Q: What chemical problem does this site pose for a binder?

A: The target, a cytosolic fatty-acid binding protein domain from Rhabditina, presents a largely greasy patch with polar edges. A helix displays tryptophan and small aliphatic side chains, a neighbouring loop adds phenylalanine, and lysines and threonines lie alongside. A binder has to cover the nonpolar surface without stranding polar groups away from water. Every structure and binding effect discussed here is inferred by computation, not observed.

Q: The target sequence is MFYCLLRFAHCSLQKKMPIANDIVGKWNFVSSENFDEYLKAVGVGWAVRTIATKTKPTLDFVIEGDEWRMTSTSTFKTFTLKFKLGVPFDDKTADGRDTGNVVTVENDRLIHVETGKNGGADSRIERYIENGKLIIVCSSGSAKSTRVYEKAA

The starting binder, a 93-residue minibinder, is EEEEDEEFEEIVELLLEGLENNPEEVDPEDLKEAQDVIAAMIKYLGKGKDDRSSKLLEAFAKFQDSTDEDSYEGLRAILSAIRQFLKKRRKKQ

The two are predicted to dock like this:
């Protein structure tokens, strides 16, 4: 009885939000464009920017019920973001900024809005699947970075 | 392991280049961030079976205890020690 309900819930999620099915799993870093400019726009210092622009993290997305988790793993840092769609939350970014956050799905894209606290910069992160790649677009003000991942085996 | 070492060498070279070319961009918050980065590098490098890691740990301890106004010199010194350690490790492979 329980397993039938779980299978029904999973099928409904796939039909309503294809990205929920497509994004789950592990992703290996492929490329980055303009990440230093984005990090500078959100106020990240040169030491962290230098590391971040040369770091090739892996991502792991897990969805359990209505809770989404993204784990980013690199040589220097592992961090996990946990959220429920449409539910505001406070967090500290991987680079140490305090933010208010909300994540939604719009047009099959995972939209993460970060509102900087204490005068910090706002940021928008869009995640979507295109041609089997995970595309992540980070923007703040006029700065825009595009990062690309590919599915791990 | 060779890929992480290459990543570390590139990062260390860029940090050293940044210190030499733009010393005014290093403020107290950058120093704190750099200390965390260096600690992570040293922790990773200390996982190896290389007996030279003790010299790197000694250099890091001296960097952490630095309170002089020339924080650049301490940071440059530890980054140079990491660079030298990685070069020697690559030669022994």
């Amino acid at each position: 009885m329980f397993y039938c309900l779980l299978r029904f819930a999973h099928c409904s999620l796939q039909k309503k939000m294809p990205i929920a099915n497509d994004i789950v799993g592990k992703w290996n870093f492929v490329s980055s464009e303009n990440f230093d400019e984005y990090l500078k726009a959100v106020g990240v210092g040169w030491a962290v920017r230098t590391i971040a622009t040369k770091t090739k993290p892996t991502l792991d997305f897990v969805i359990e019920g209505d809770e989404w988790r993204m784990t980013s793993t690199s040589t220097f840092k592992t961090f996990t973001l946990k959220f429920k769609l449409g539910v505001p939350f406070d967090d500290k970014t991987a680079d140490g900024r305090d933010t208010g956050n909300v994540v939604t799905v719009e047009n099959d894209r995972l939209i993460h809005v970060e509102t900087g606290k204490n005068g910090g910069a706002d940021s928008r992160i869009e995640r979507y699947i295109e041609n089997g790649k995970l595309i992540i677009v980070c923007s703040s003000g006029s700065a825009k970075s595009t990062r690309v991942y590919e599915k791990a085996a | 392991e060779e890929e992480e070492d290459e990543e570390f060498e590139e990062i260390v070279e860029l940090l050293l280049e940044g210190l030499e070319n733009n010393p005014e961009e290093v403020d107290p918050e950058d120093l704190k961030e750099a200390q965390d980065v260096i600690a992570a590098m040293i922790k990773y490098l200390g996982k190896g079976k290389d007996d030279r890691s003790s010299k790197l740990l000694e250099a890091f301890a001296k960097f952490q205890d630095s309170t002089d106004e020339d924080s650049y010199e301490g940071l440059r010194a530890i980054l140079s020690a990491i660079r030298q350690f990685l070069k020697k490790r690559r030669k022994k492979q």

How do they meet?

A: The binder's first helix lays F8, I11, L14 and L15 across the target's helical W46, A47, T50, I51 and K54 and its loop residues T75 and F76. From the binder's second helix, D30 hydrogen-bonds to the target's W46 backbone, while V37 and M41 touch its F76. Each round makes swaps in the parent sequence, the best binder so far, and is judged against it.

Q: Tell me what E10→G with E25→Q does to affinity for the target.

A: The pair is predicted to lower it, so the parent sequence stays. Binder E10 forms a salt bridge with target K54, while E25, in a loop, only grazes target W46 and R49. The variant has no reliable docked arrangement. Glycine removes the bridge and may loosen the first helix, but neither swap is tested alone.

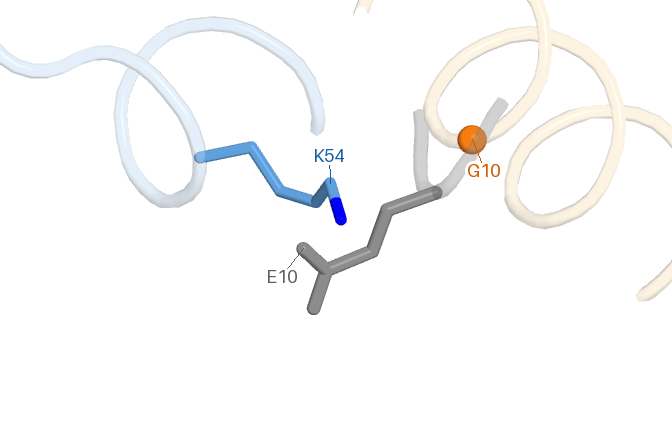
E10→G beside target K54, with the old side chain gray, the new one orange and target residues blue. Here and below, any dashes link polar atoms that lie close in one sampled model; some don't hold up in repeat predictions, and the text doesn't count them.

Q: Is binding lost with L14→F and E33→D?

A: No, predicted binding is preserved, though without a gain to carry forward. F14 rests on target T50 and K54 as leucine does, and D33 keeps the contact with target V48. Binder E25 gains a salt bridge to target K40, while V37 loses target F76. Both swapped positions seem to have some latitude.

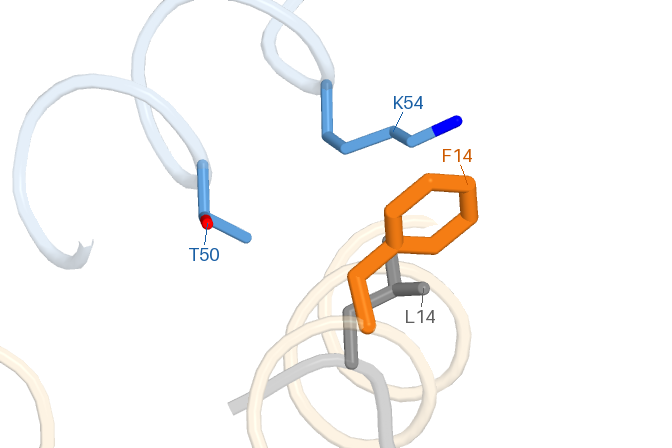
L14→F with target T50 and K54.

Q: Predict the consequence of D30→R for target engagement.

A: Probably weaker engagement, and the swap is dropped. Binder D30 sits against target G45 and bonds to the W46 backbone, whereas arginine leaves the placement uncertain. The exposed amides at the start of a helix suit a short, negative hydrogen-bond acceptor, which a long, positive side chain is unlikely to replace.

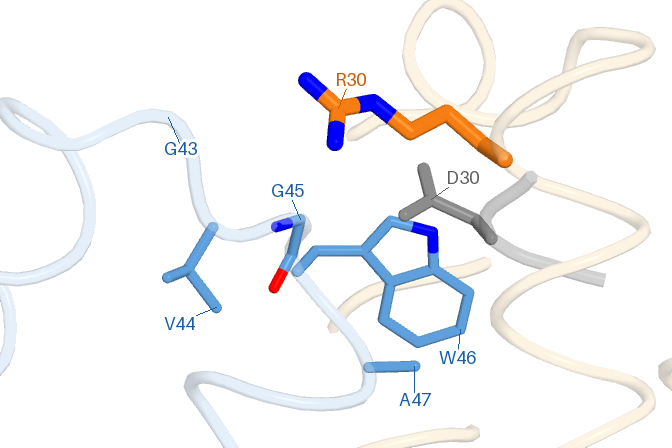
D30→R near target G45, W46 and A47.

Q: Tell me what Y44→H does to affinity.

A: It leaves predicted affinity about unchanged, so tyrosine stays. Y44, in the binder's second helix, has no consistent target contact. Histidine reaches target T75, but this peripheral touch appears to add little.

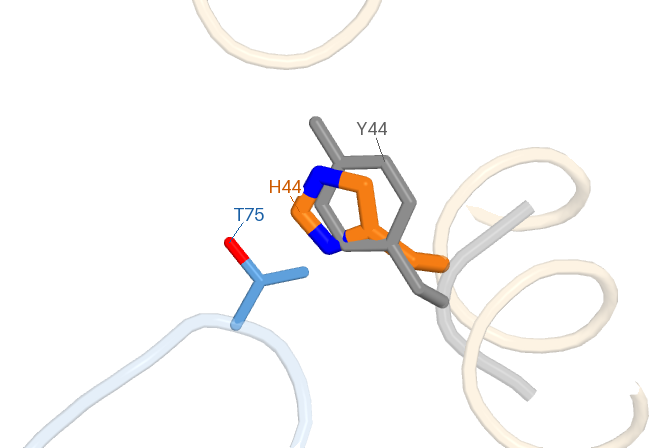
Y44→H beside target T75.

Q: Is binding lost with A34→K and L75→S?

A: Yes, predicted binding declines sharply, and both are discarded. Binder A34 just brushes target A47, and binder L75, in the fourth helix, just brushes target W46. The variant cannot be placed with confidence. Lysine may push a charge against nonpolar surface, or serine may weaken the binder's own core.

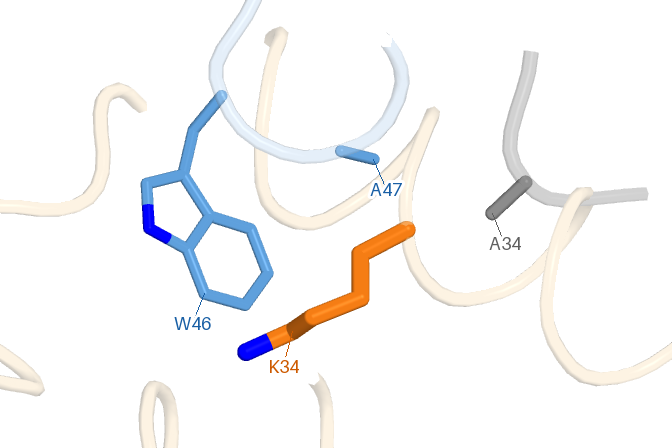
A34→K near target W46 and A47.

Q: Predict the consequence of A34→I for engagement.

A: Probably much stronger engagement, and this becomes the parent sequence. Isoleucine packs against target W46 and A47, where alanine hardly reaches. Binder D30 adds packing and a backbone hydrogen bond at target A47, although L15 loses that residue. The likely explanation is a gap that a larger, nonpolar side chain can fill.

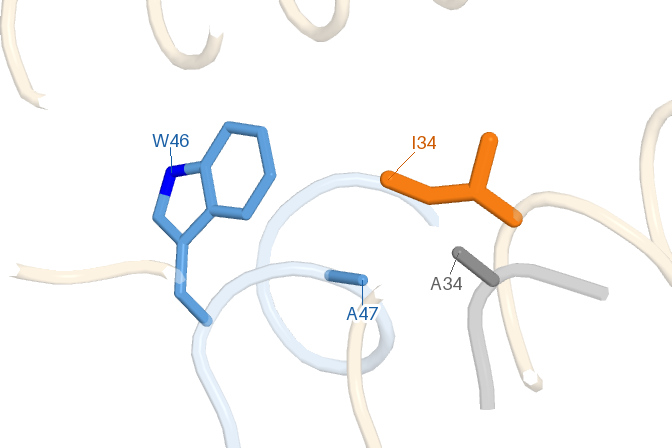
A34→I with target W46 and A47.

Q: Tell me what I11→F with L14→V does to affinity.

A: The prediction is a steep drop, so neither is kept. Binder I11 lies against target K54 and F76, and L14 against target T50 and K54. With both changed, no dependable complex emerges. The ring may crowd position 11, while valine has less reach and suits helices less well than leucine.

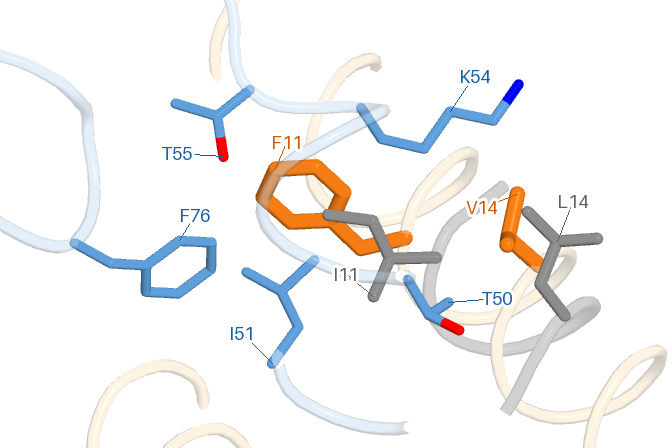
I11→F and L14→V among target T50, I51, K54 and F76.

Q: Is binding lost with E7→A and F8→W?

A: Yes, modelled binding falls greatly, and the parent sequence stands. Binder E7 only skims target K54, K56 and T75, but F8 packs against target T75 and F76. The variant's docking is unresolved. Tryptophan may be too bulky beside that loop, though losing glutamate near the lysines could also matter.

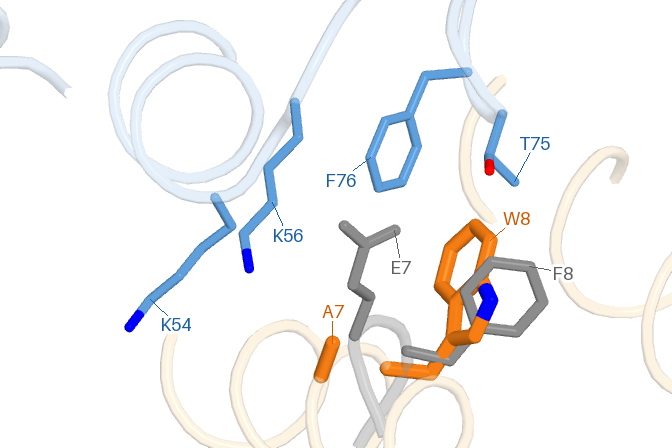
F8→W and E7→A near target K54, K56, T75 and F76.

Q: Predict the consequence of I11→N for engagement.

A: Probably far weaker engagement, so isoleucine stays. Its contacts with target K54 and F76 give way to an uncertain placement. Asparagine is similar in size but polar, which suggests that this spot needs a hydrocarbon surface and offers an amide no good partners.

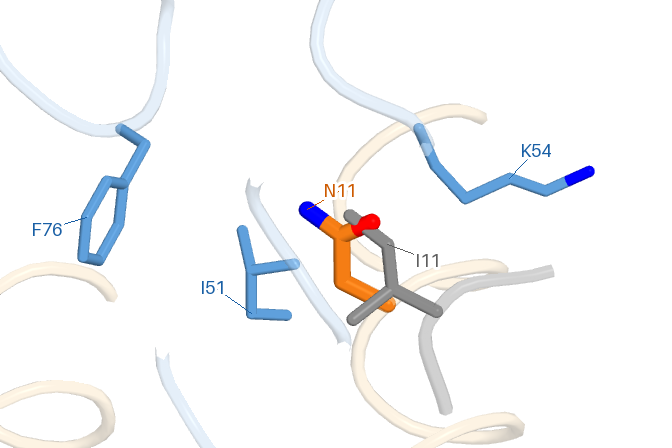
I11→N with target I51, K54 and F76.

Q: Tell me what L15→F with D36→K does to affinity.

A: The pair raises predicted affinity, and both enter the parent sequence. Binder L15 touches target W46 and T50, whereas phenylalanine spreads onto A47 and I51 as well. Binder E7 gains a hydrogen bond to target T75, and I34 loses target A47. Position 36 makes no steady contact before or after, so the broad ring is the likelier cause, although a charge effect remains possible.

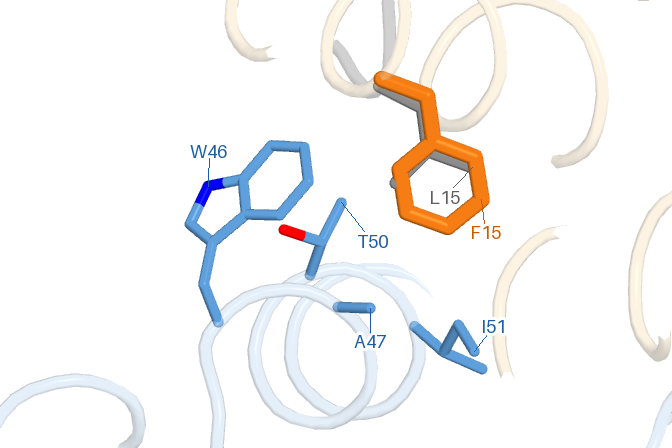
L15→F with target W46, A47, T50 and I51.

Q: Is binding lost with E25→D and M41→Q?

A: No, it is predicted to hold about level, and the parent sequence is unchanged. D25 still grazes target W46, and Q41 meets target F76 as methionine does, perhaps through its methylene groups. Gains elsewhere, including binder I11 on target I51, seem to offset losses such as binder F8 on target T75.

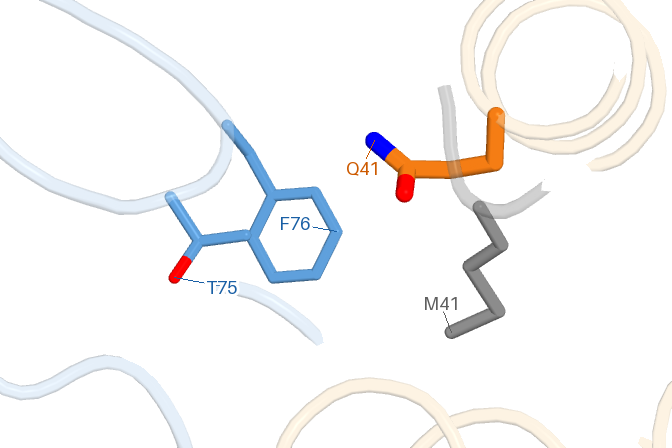
M41→Q near target T75 and F76.

Q: Predict the consequence of F8→M with E33→F for engagement.

A: Probably weaker engagement, and the pair is set aside. M8 keeps target F76 but loses T75, while F33 extends from target V48 to A47 and I51. Despite some other gains, binder V37 and A40 lose target F76, and I11 loses target K54. Extra packing along the target's helix may not repay a looser hold on its loop.

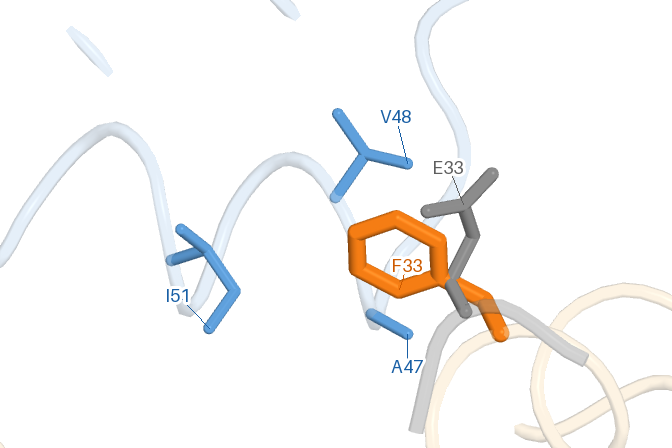
E33→F with target A47, V48 and I51.

Q: Tell me what F15→I does to affinity.

A: It lowers predicted affinity, so phenylalanine remains. Isoleucine retains target W46 but gives up A47, T50 and I51, and binder I34 regaining target A47 does not make up the difference. Being nonpolar is apparently not enough here, and the ring's reach seems to matter.

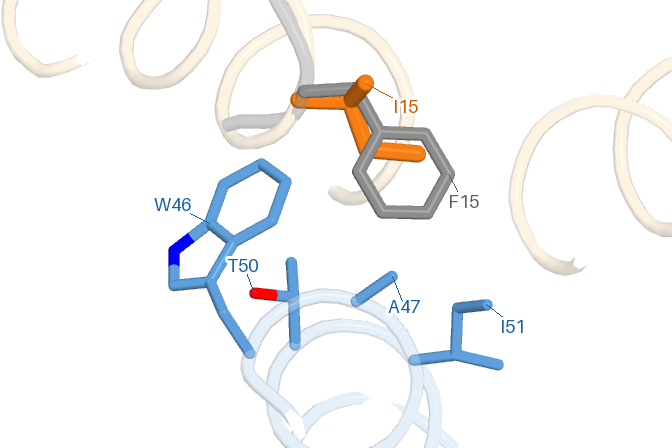
F15→I with target W46, A47, T50 and I51.

Q: Is binding lost with L14→D, F15→S and D30→F?

A: Yes, computed binding declines heavily, and none is retained. The swaps take away leucine from target T50 and K54, the ring from the patch around target W46, and aspartate's bonds to the target's W46 and A47 backbone. No credible docking remains, and any of these losses could contribute.

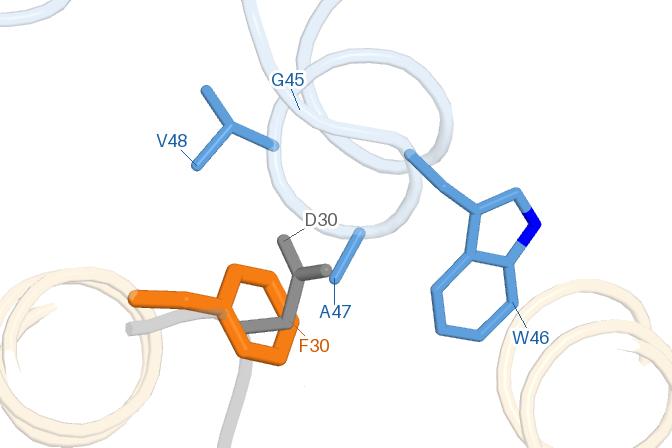
D30→F near target G45, W46, A47 and V48.

Q: Predict the consequence of E7→D, E10→R and F15→L for engagement.

A: Probably much weaker engagement, leaving the parent sequence in place. The shorter D7 loses glutamate's contacts with target T55 and T75 and only skims K56. R10 puts a positive charge near target K54, where glutamate had packed, and L15 loses target A47 and I51. Repulsion and reduced coverage plausibly add up.

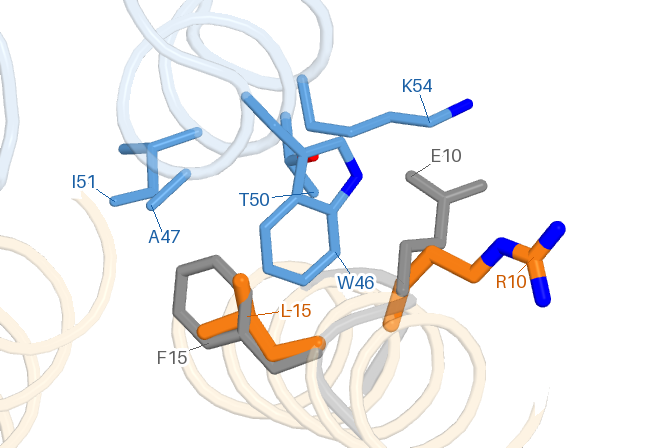
F15→L and E10→R with target W46, A47, T50, I51 and K54.

Q: Tell me what F8→D, F15→M and E33→F do to affinity.

A: They are expected to lower it greatly, and all are dropped. The binder gives up its rings on target T75 and F76 and on the W46 patch, while gaining bulk beside target V48. Its position becomes uncertain. Aspartate against the target's F76 looks costly, but the swaps cannot be judged separately.

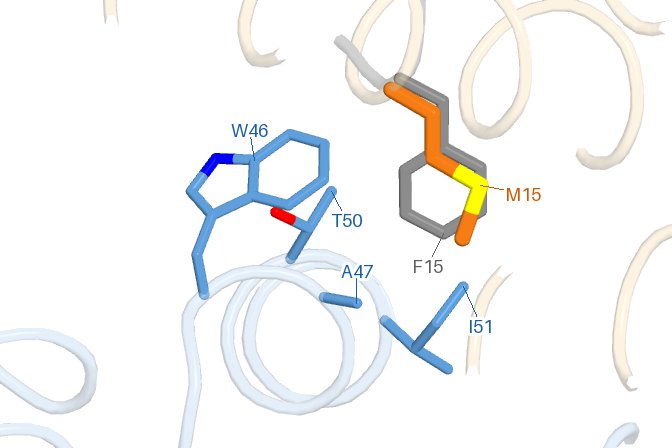
F15→M with target W46, A47, T50 and I51.

Q: Is binding lost with F15→G alone?

A: Yes, predicted binding plunges, so F15 stays. Glycine has no side chain to cover target W46, A47, T50 and I51, and no trustworthy complex is found. The loss exceeds that with isoleucine, consistent with stripping away all the packing and perhaps destabilizing the binder's helix too.

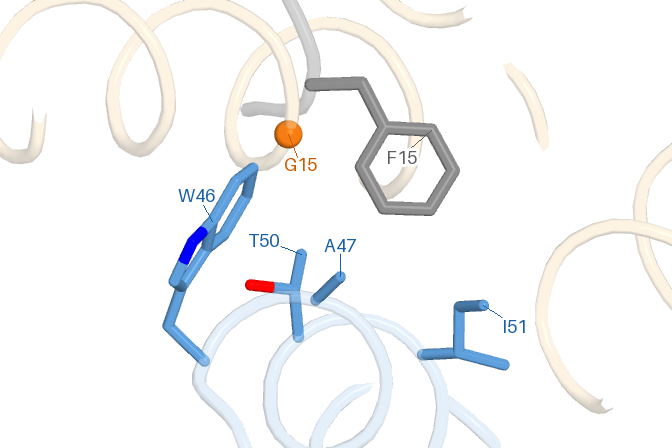
F15→G with target W46, A47, T50 and I51.

Q: Predict the consequence of E10→S, V26→I and V37→A for engagement.

A: Probably stronger engagement, and all three join the parent sequence. S10 still touches target K54, so a negative charge is evidently not required there. I26, in the binder's loop, packs on target W46 as valine does. A37 keeps target F76 but releases I51, which binder I11 picks up. The smaller residue may let the helices settle closer, but the contacts do not single out a cause.

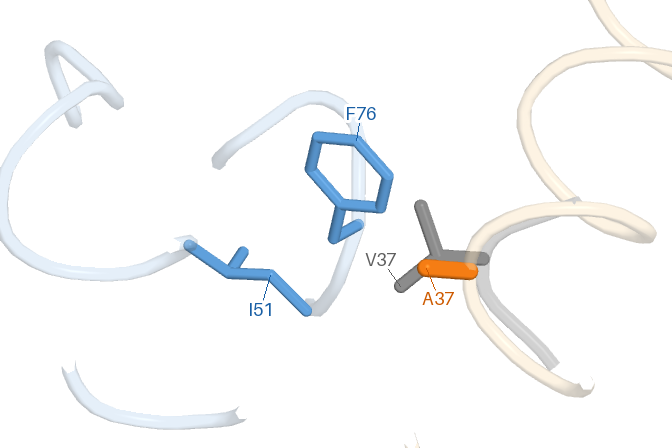
V37→A with target I51 and F76.

Q: Which design comes out best overall?

A: That last one, with predicted binding far better than the start and a confidently modelled interface. It carries E10→S, L15→F, V26→I, A34→I, D36→K and V37→A.

Its sequence is EEEEDEEFESIVELFLEGLENNPEEIDPEDLKEIQKAIAAMIKYLGKGKDDRSSKLLEAFAKFQDSTDEDSYEGLRAILSAIRQFLKKRRKKQ

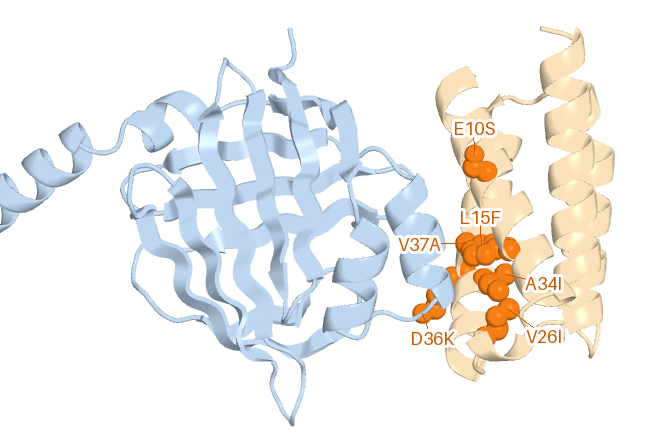
The final complex, with the target pale blue, the binder pale orange and side chains that differ from the start as orange spheres.

Q: What does this target want from a binder?

A: The predictions favor a continuous nonpolar face: a broad ring at binder position 15 across target W46, A47, T50 and I51, and isoleucine at 11 against target I51, K54 and F76. F8 covers the target's T75 and F76, L14 its T50 and K54, and I26 its W46. Isoleucine at 34 gives a large predicted gain, although it is not among the steady contacts of the final model. The favored polar anchor is aspartate at 30, bonded to the target's W46 and A47 backbone. Binder positions 25, 41 and 44 tolerate modest changes, and small residues fit at 10 and 37.

The predictions argue against shrinking binder position 15, making 11 polar or putting arginine at 30. Less firmly, because those swaps come in combinations, they discourage replacing F8, adding positive charge at 10 or 34, and placing glycine at 10.